# A nanobody against a Streptosporangiaceae integrase

The target is a site-specific integrase from Streptosporangiaceae, possibly a single domain of it. The site is a largely helical surface bordered by loops.

Target sequence: MRGVRSPEVTAKIARHLQRFATWLADGLGHDRLSAVTPREVAAWRDHLAAAGNRGRDRRAAPMAAATVNNHLAHVSALFTWITAHAPDGLLRHGDPTKRVTLLPLAAP

Starting nanobody: DVQLVESGGGLVQPGGSLRLSCAASESISSFLMMAWYRQGPGEQRELVAVIFFLGLTNYADSVKGRFTISRDNAKNMVYLLMSNLRPEDTAVYYCNRSRRSPWGQGTQVTVSS

This is the structural model for those sequences.
């Protein structure tokens, strides 16, 4: 369903990807998607886990692991789409999300 | 190094329109984002508009509904269409890829009656 739908990004996916891109550009100084590394995607995961719900002076609860993993799933979906539809060679290092470990979920 | 050159500024009456241009020296198709910033007299530089790699956009509250950011990857250009301009929009406008990239000279926009 999703494989040919790059212009049809839902509002939630769009918010997650915009947050990722802003963090890369302003936080790490990245200027191109093609240079993103697995280490940087893992750093995004860890950033979200540590401070992902904070945007105010009030102390917020940490972002749940399932929510962090959902952010990662959307980044992975972006790179899957790029691999399938973008010009060959755009990703210098292939899909940077393939080797990134998800956060463990709490046992029931 | 990618060089970015701003142009299109000028003197315009309140309510008027201008289109700013940002010419890049290299392909912009894979940039994570391109953004317009502005700096008024005695003020800090502030983000005005951003366009992300899939064409997603975001705007400062003060310009929403009046300004439109766009890009043309084939021409390596980013634009800012400014409508219904107000005196408080008077500033030097800059385009950039991130806050950490070098700044160009900018282009002056003056809104005055």
């Amino acid at each position: 369903m999703r494989g040919v739908r790059s212009p049809e990004v839902t509002a939630k996916i769009a918010r997650h990807l915009q947050r990722f891109a802003t963090w890369l550009a302003d936080g790490l100084g990245h200027d191109r998607l093609s240079a993103v590394t697995p280490r940087e995607v893992a750093a995004w995961r860890d950033h979200l886990a540590a401070a992902g719900n904070r945007g105010r002076d009030r102390r917020a609860a940490p972002m749940a692991a399932a929510t962090v993993n959902n952010h990662l799933a959307h980044v992975s979906a972006l790179f899957t789409w790029i691999t399938a539809h973008a010009p060959d060679g755009l990703l210098r290092h292939g899909d940077p999300t393939k080797r990134v470990t998800l956060l463990p979920l709490a046992a029931p | 190094d990618v060089q970015l050159v701003e142009s299109g500024g000028g003197l315009v009456q309140p309510g008027g329109s201008l289109r700013l241009s940002c010419a890049a020296s290299e392909s912009i198709s894979s940039f994570l984002m391109m953004a317009w910033y502005r700096q008024g007299p005695g003020e800090q530089r502030e983000l005005v508009a951003v366009i992300f790699f899939l064409g997603l956009t975001n705007y400062a509250d003060s310009v929403k509904g009046r300004f439109t950011i766009s890009r043309d990857n084939a021409k390596n250009m980013v634009y800012l269409l400014m409508s219904n301009l107000r005196p408080e929009d008077t500033a030097v406008y800059y385009c950039n890829r991130s806050r950490r990239s070098p700044w160009g000279q900018g282009t002056q926009v003056t809104v005055s009656s």

Every structure and outcome here is computed, and none is measured. Numbering is sequential along each chain, not an antibody scheme. Each variant is made from, and compared with, the current lead, initially the starting nanobody. Replacements are always in the binder.

## CDR1 and the target's charged loop

F31L changes a CDR1 phenylalanine that rests against target R32. Predicted binding is about the same, and the lead stays. Leucine touches target D31 and R32, so a smaller nonpolar group seems adequate in this pose.

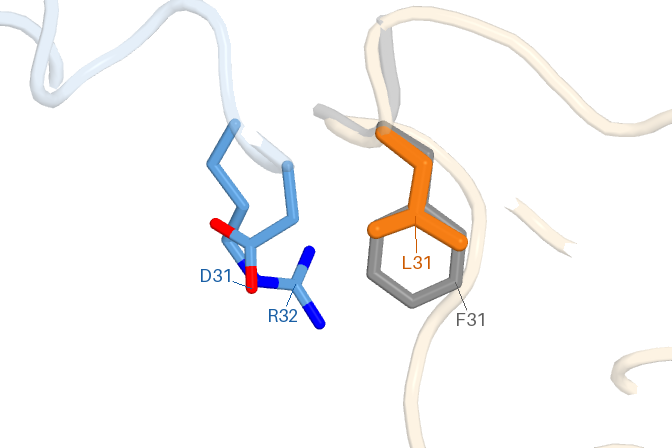
F31L beside target D31 and R32, with the old side chain gray, the new one orange and target residues blue. Here and below, any dashes link polar atoms that lie close in one sampled model; the text follows the consensus of the predictions, so the two can differ.

F31Y adds a hydroxyl to the same ring. The variant performs on a par with the lead and is not kept. Tyrosine still lies against target R32, and small contact gains in CDR2 bring no clear benefit.

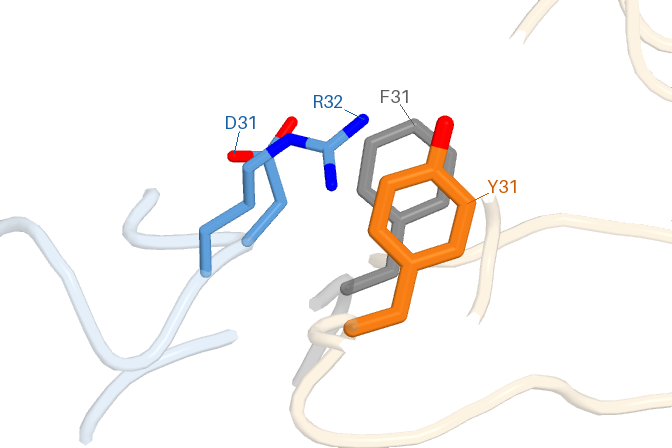
F31Y with target D31 and R32.

F31D exchanges that ring on target R32 for a carboxylate. It underperforms in silico, and no reliable pose emerges. Aspartate could pair with arginine, but it probably sacrifices packing and may be repelled by target D31.

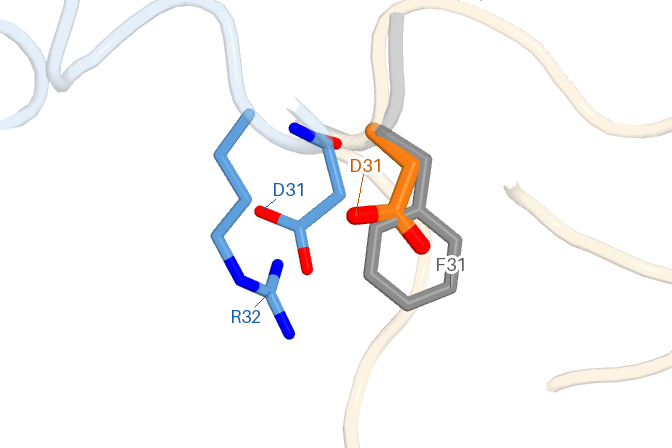
F31D overlaid on the lead's pose, with target D31 and R32.

## The central contacts

L32G+F53N alters two hydrophobic residues. Binder L32 touches target L24 and H30 through L33, with a backbone hydrogen bond to D31, while binder F53 meets target A21, L33 and L78. The pair gives a poorer predicted binder with an uncertain placement. Lost nonpolar surface is a likely cause, though neither replacement can be singled out.

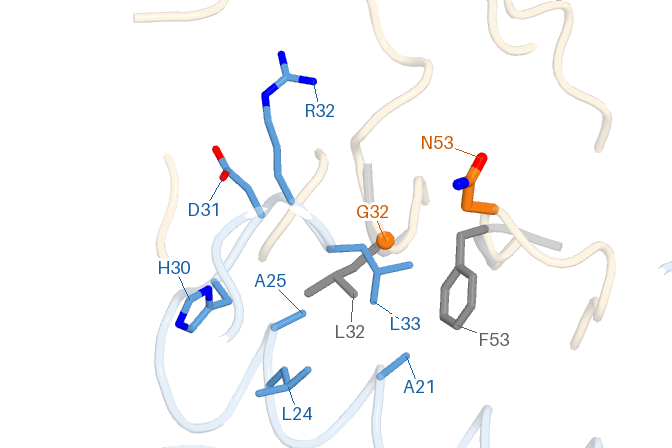
L32G+F53N overlaid on the lead's pose, with target residues including A21, L24, D31 and L33.

M33A shortens a methionine that contacts target A25. This variant underperforms in silico and cannot be placed with confidence. Alanine may be too short to fill the space between the proteins.

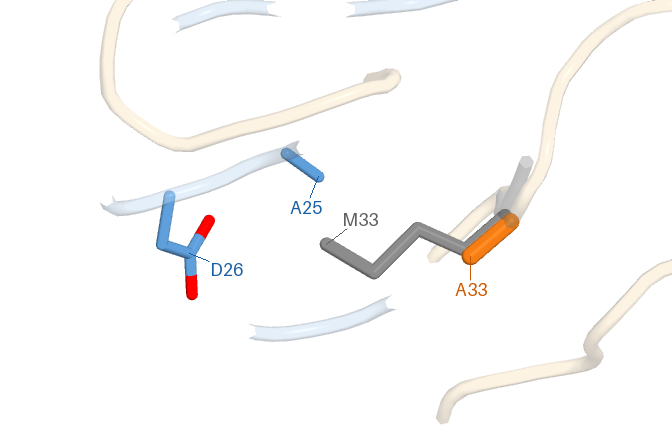
M33A overlaid on the lead's pose, with target A25 and D26.

L32F+S98D enlarges the leucine lying along the target's charged loop and puts a charge on a CDR3 serine that touches target A25. The result is a poorer predicted binder, without a dependable pose. Crowding by the ring or repulsion from the target's nearby aspartates could be responsible.

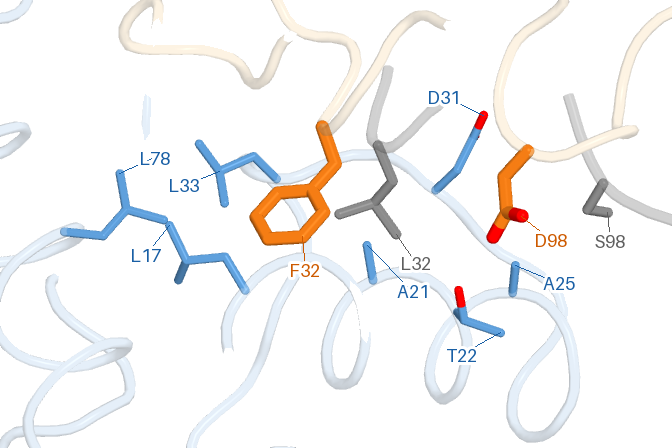
L32F+S98D with target residues including A21, A25, D31 and L33.

## The target's helical face

S29Y replaces a CDR1 serine that has no consistent target contact. The variant outperforms the starting nanobody in silico and becomes the current lead. Tyrosine reaches target P87 and L90, while binder F53 shifts from target L78 to I82 and binder L54 meets L78. The ring probably helps by covering nonpolar surface beyond serine's reach.

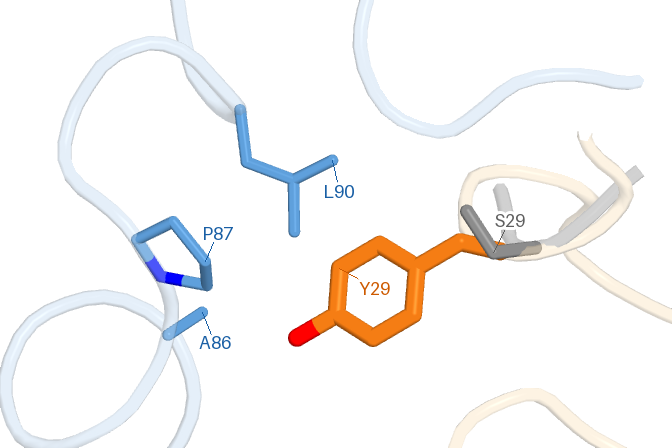
S29Y with target A86, P87 and L90.

L56Y changes a CDR2 leucine resting on target A14. It is a poorer predicted binder and is set aside. Tyrosine touches target V9 as well as A14, so the contacts do not explain the loss.

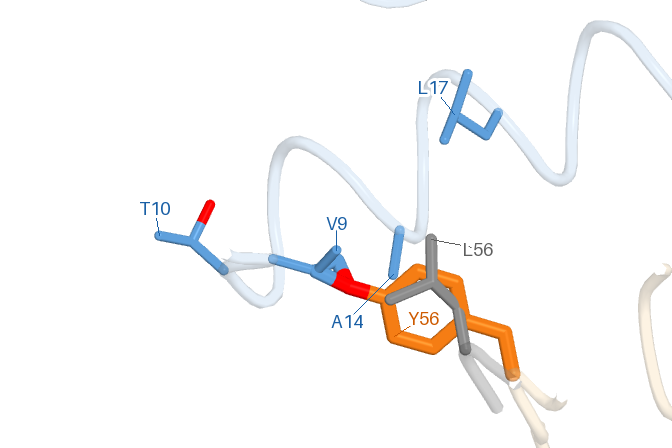
L56Y with target V9, T10, A14 and L17.

F53L+L56N changes the phenylalanine now against target L33, I82 and L90, together with the leucine on target A14. It outperforms the lead in silico by a wide margin, and both replacements carry forward. The binder shifts: L53 sits against target W81 and I82, and N56 only grazes A14. Binder Y29 gains target W81 and H85, including a hydrogen bond to the H85 backbone, while binder L32 loses its backbone bond to target D31. Better seating against the W81 helix probably outweighs that loss, although this variant cannot separate the two replacements.

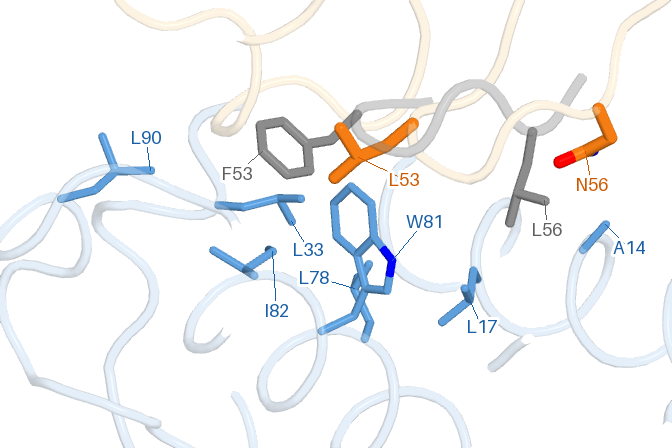
F53L+L56N with target residues including A14, L33, W81 and I82.

## CDR1 across the site

F31R replaces the phenylalanine, which now lies against both target D31 and R32. The variant is a much poorer predicted binder. Arginine forms a salt bridge with target D31 but brings its positive charge near R32, and binder R97 loses its packing against D31. Repulsion and the missing ring may cost more than the bridge returns.

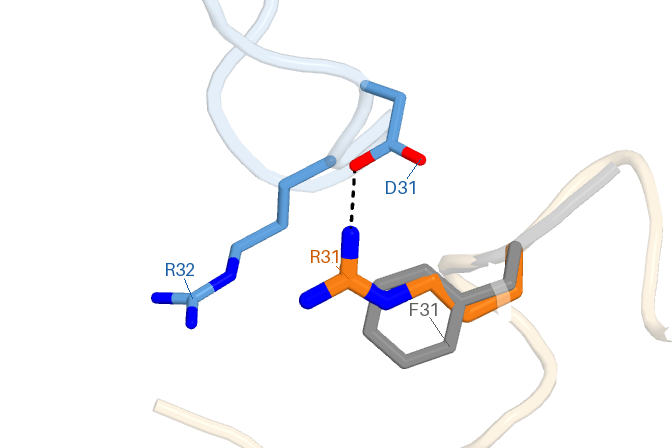
F31R with target D31 and R32.

Y29S removes the tyrosine that contacts target W81, H85, A86 and P87 and bonds to the H85 backbone. It underperforms in silico. Serine finds no lasting partner, and the binder moves, regaining some of its starting contacts with target R32. This suggests that the tyrosine helps hold the shifted pose.

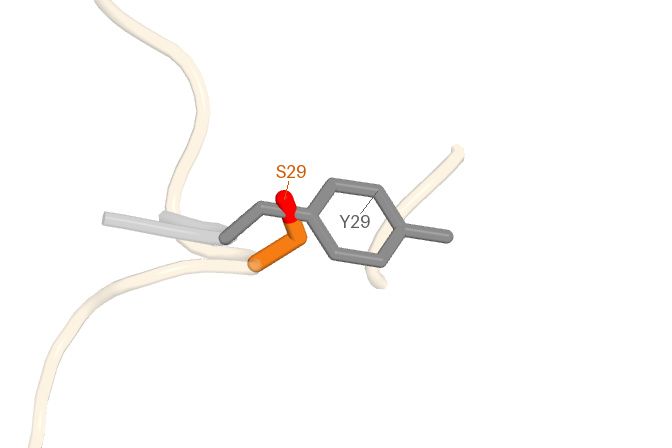
Y29S with the lead overlaid on the variant's pose, and no target residue near enough to draw.

F31L, applied to the current lead, again removes the ring beside target D31 and R32. This time the variant underperforms heavily in silico. Leucine only brushes those residues. The replacement was neutral in the starting nanobody, so the shifted pose seems to depend more on the ring's reach and flat face.

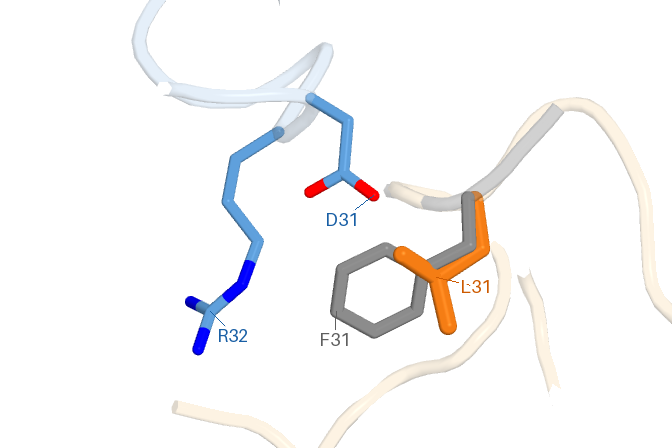
F31L in the current lead, with target D31 and R32.

S30T adds a methyl to a serine that hydrogen-bonds to target S34 and, backbone to backbone, to target L33. It is a poorer predicted binder. Threonine keeps these bonds and adds others to the backbone of both residues, leaving the decline unexplained by the contacts.

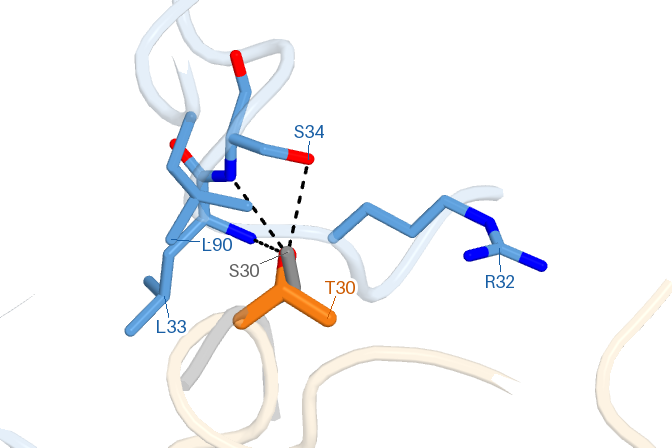
S30T with target R32, L33, S34 and L90.

## CDR2 and CDR3

L53M substitutes a longer, unbranched side chain for the leucine against target W81 and I82. The variant falls far below the lead as a predicted binder. Methionine meets target L33 and I82, the pose moves, and binder Y29 loses target H85. Shape appears to matter here, since both side chains are hydrophobic.

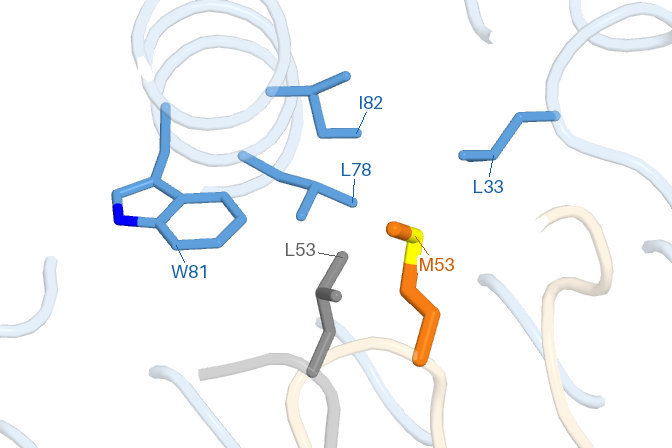
L53M with target L33, L78, W81 and I82.

R100S removes a CDR3 arginine that forms a salt bridge with target D26. Predicted binding is essentially unchanged, and the lead keeps arginine. Serine makes no stable contact, so the bridge seems to contribute little, as is common for charge pairs exposed to water.

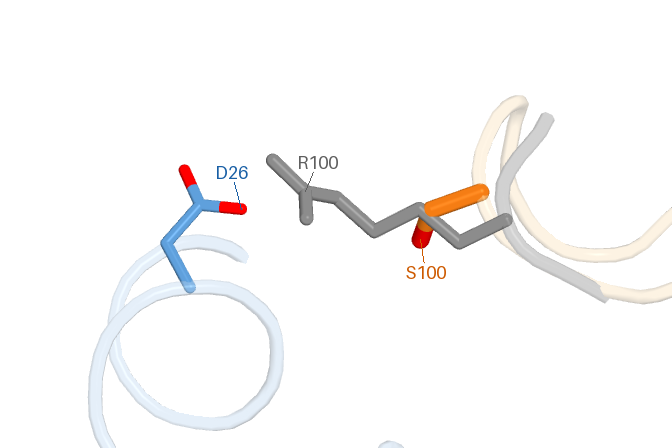
R100S with target D26.

N56Y replaces the asparagine that grazes target A14. It outperforms the lead in silico and takes its place. Tyrosine lies along target T10, A11 and A14, while binder F52 gains A14 and binder L53 gains L78. Tyrosine here underperformed earlier, but against leucine and with F53 present. The shifted pose probably gives the ring a better stretch of helix to cover.

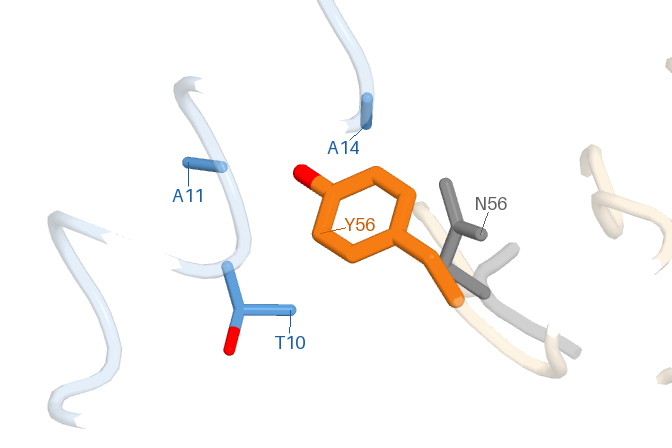
N56Y with target T10, A11 and A14.

L53F+Y56I changes the leucine against target L78, W81 and I82 and the tyrosine along target T10, A11 and A14. The variant is a far poorer predicted binder. The pose moves, with F53 on target L33 and I82, I56 reaching only A14, and binder Y29 parted from target W81 and H85. The resemblance to L53M points toward position 53, but the lost tyrosine may also contribute.

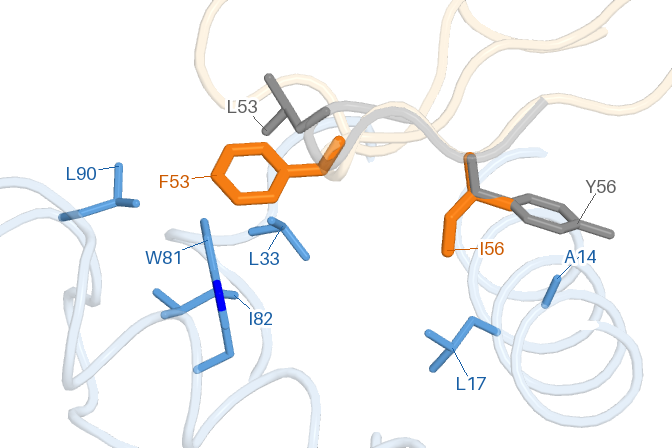
L53F+Y56I with the lead overlaid on the variant's pose, showing target residues including A14, L33, W81 and I82.

## The whole interface

The best design overall is the N56Y variant, which carries S29Y+F53L+L56Y relative to the start. It is a far better predicted binder than the starting nanobody, and its interface is modelled with confidence. It differs from the underperforming L56Y variant only at position 53, which isolates the benefit of F53L when both tyrosines are present.

Final nanobody: DVQLVESGGGLVQPGGSLRLSCAASESIYSFLMMAWYRQGPGEQRELVAVIFLLGYTNYADSVKGRFTISRDNAKNMVYLLMSNLRPEDTAVYYCNRSRRSPWGQGTQVTVSS

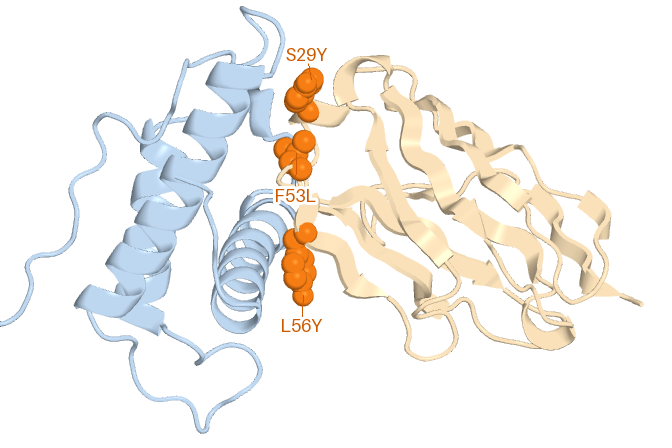
The final complex, with the target pale blue, the binder pale orange and the side chains that differ from the start as orange spheres.

The predictions favor a binder that fits closely around target L78, W81, I82 and H85. Binder position 53 does best with leucine, supported by L54. Position 29 favors tyrosine, which spans target W81 to L90 and bonds to the H85 backbone. With those in place, tyrosine at binder position 56 usefully covers target T10, A11 and A14.

At the target's charged loop, the predictions favor phenylalanine at binder position 31 and serine at position 30. Binder L32 and M33 supply nonpolar contact in the middle of the site and are best retained, although L32 was only changed alongside other replacements. Binder E26 and R97 pair with target R32 and D31 but were never varied, and the salt bridge from binder R100 appears dispensable.

The predictions argue against either charge at binder position 31, methionine or phenylalanine at 53, threonine at 30, and trimming 29 or 33 to a small residue. They also caution against assuming that a replacement behaves the same way after the pose shifts, as leucine at position 31 shows.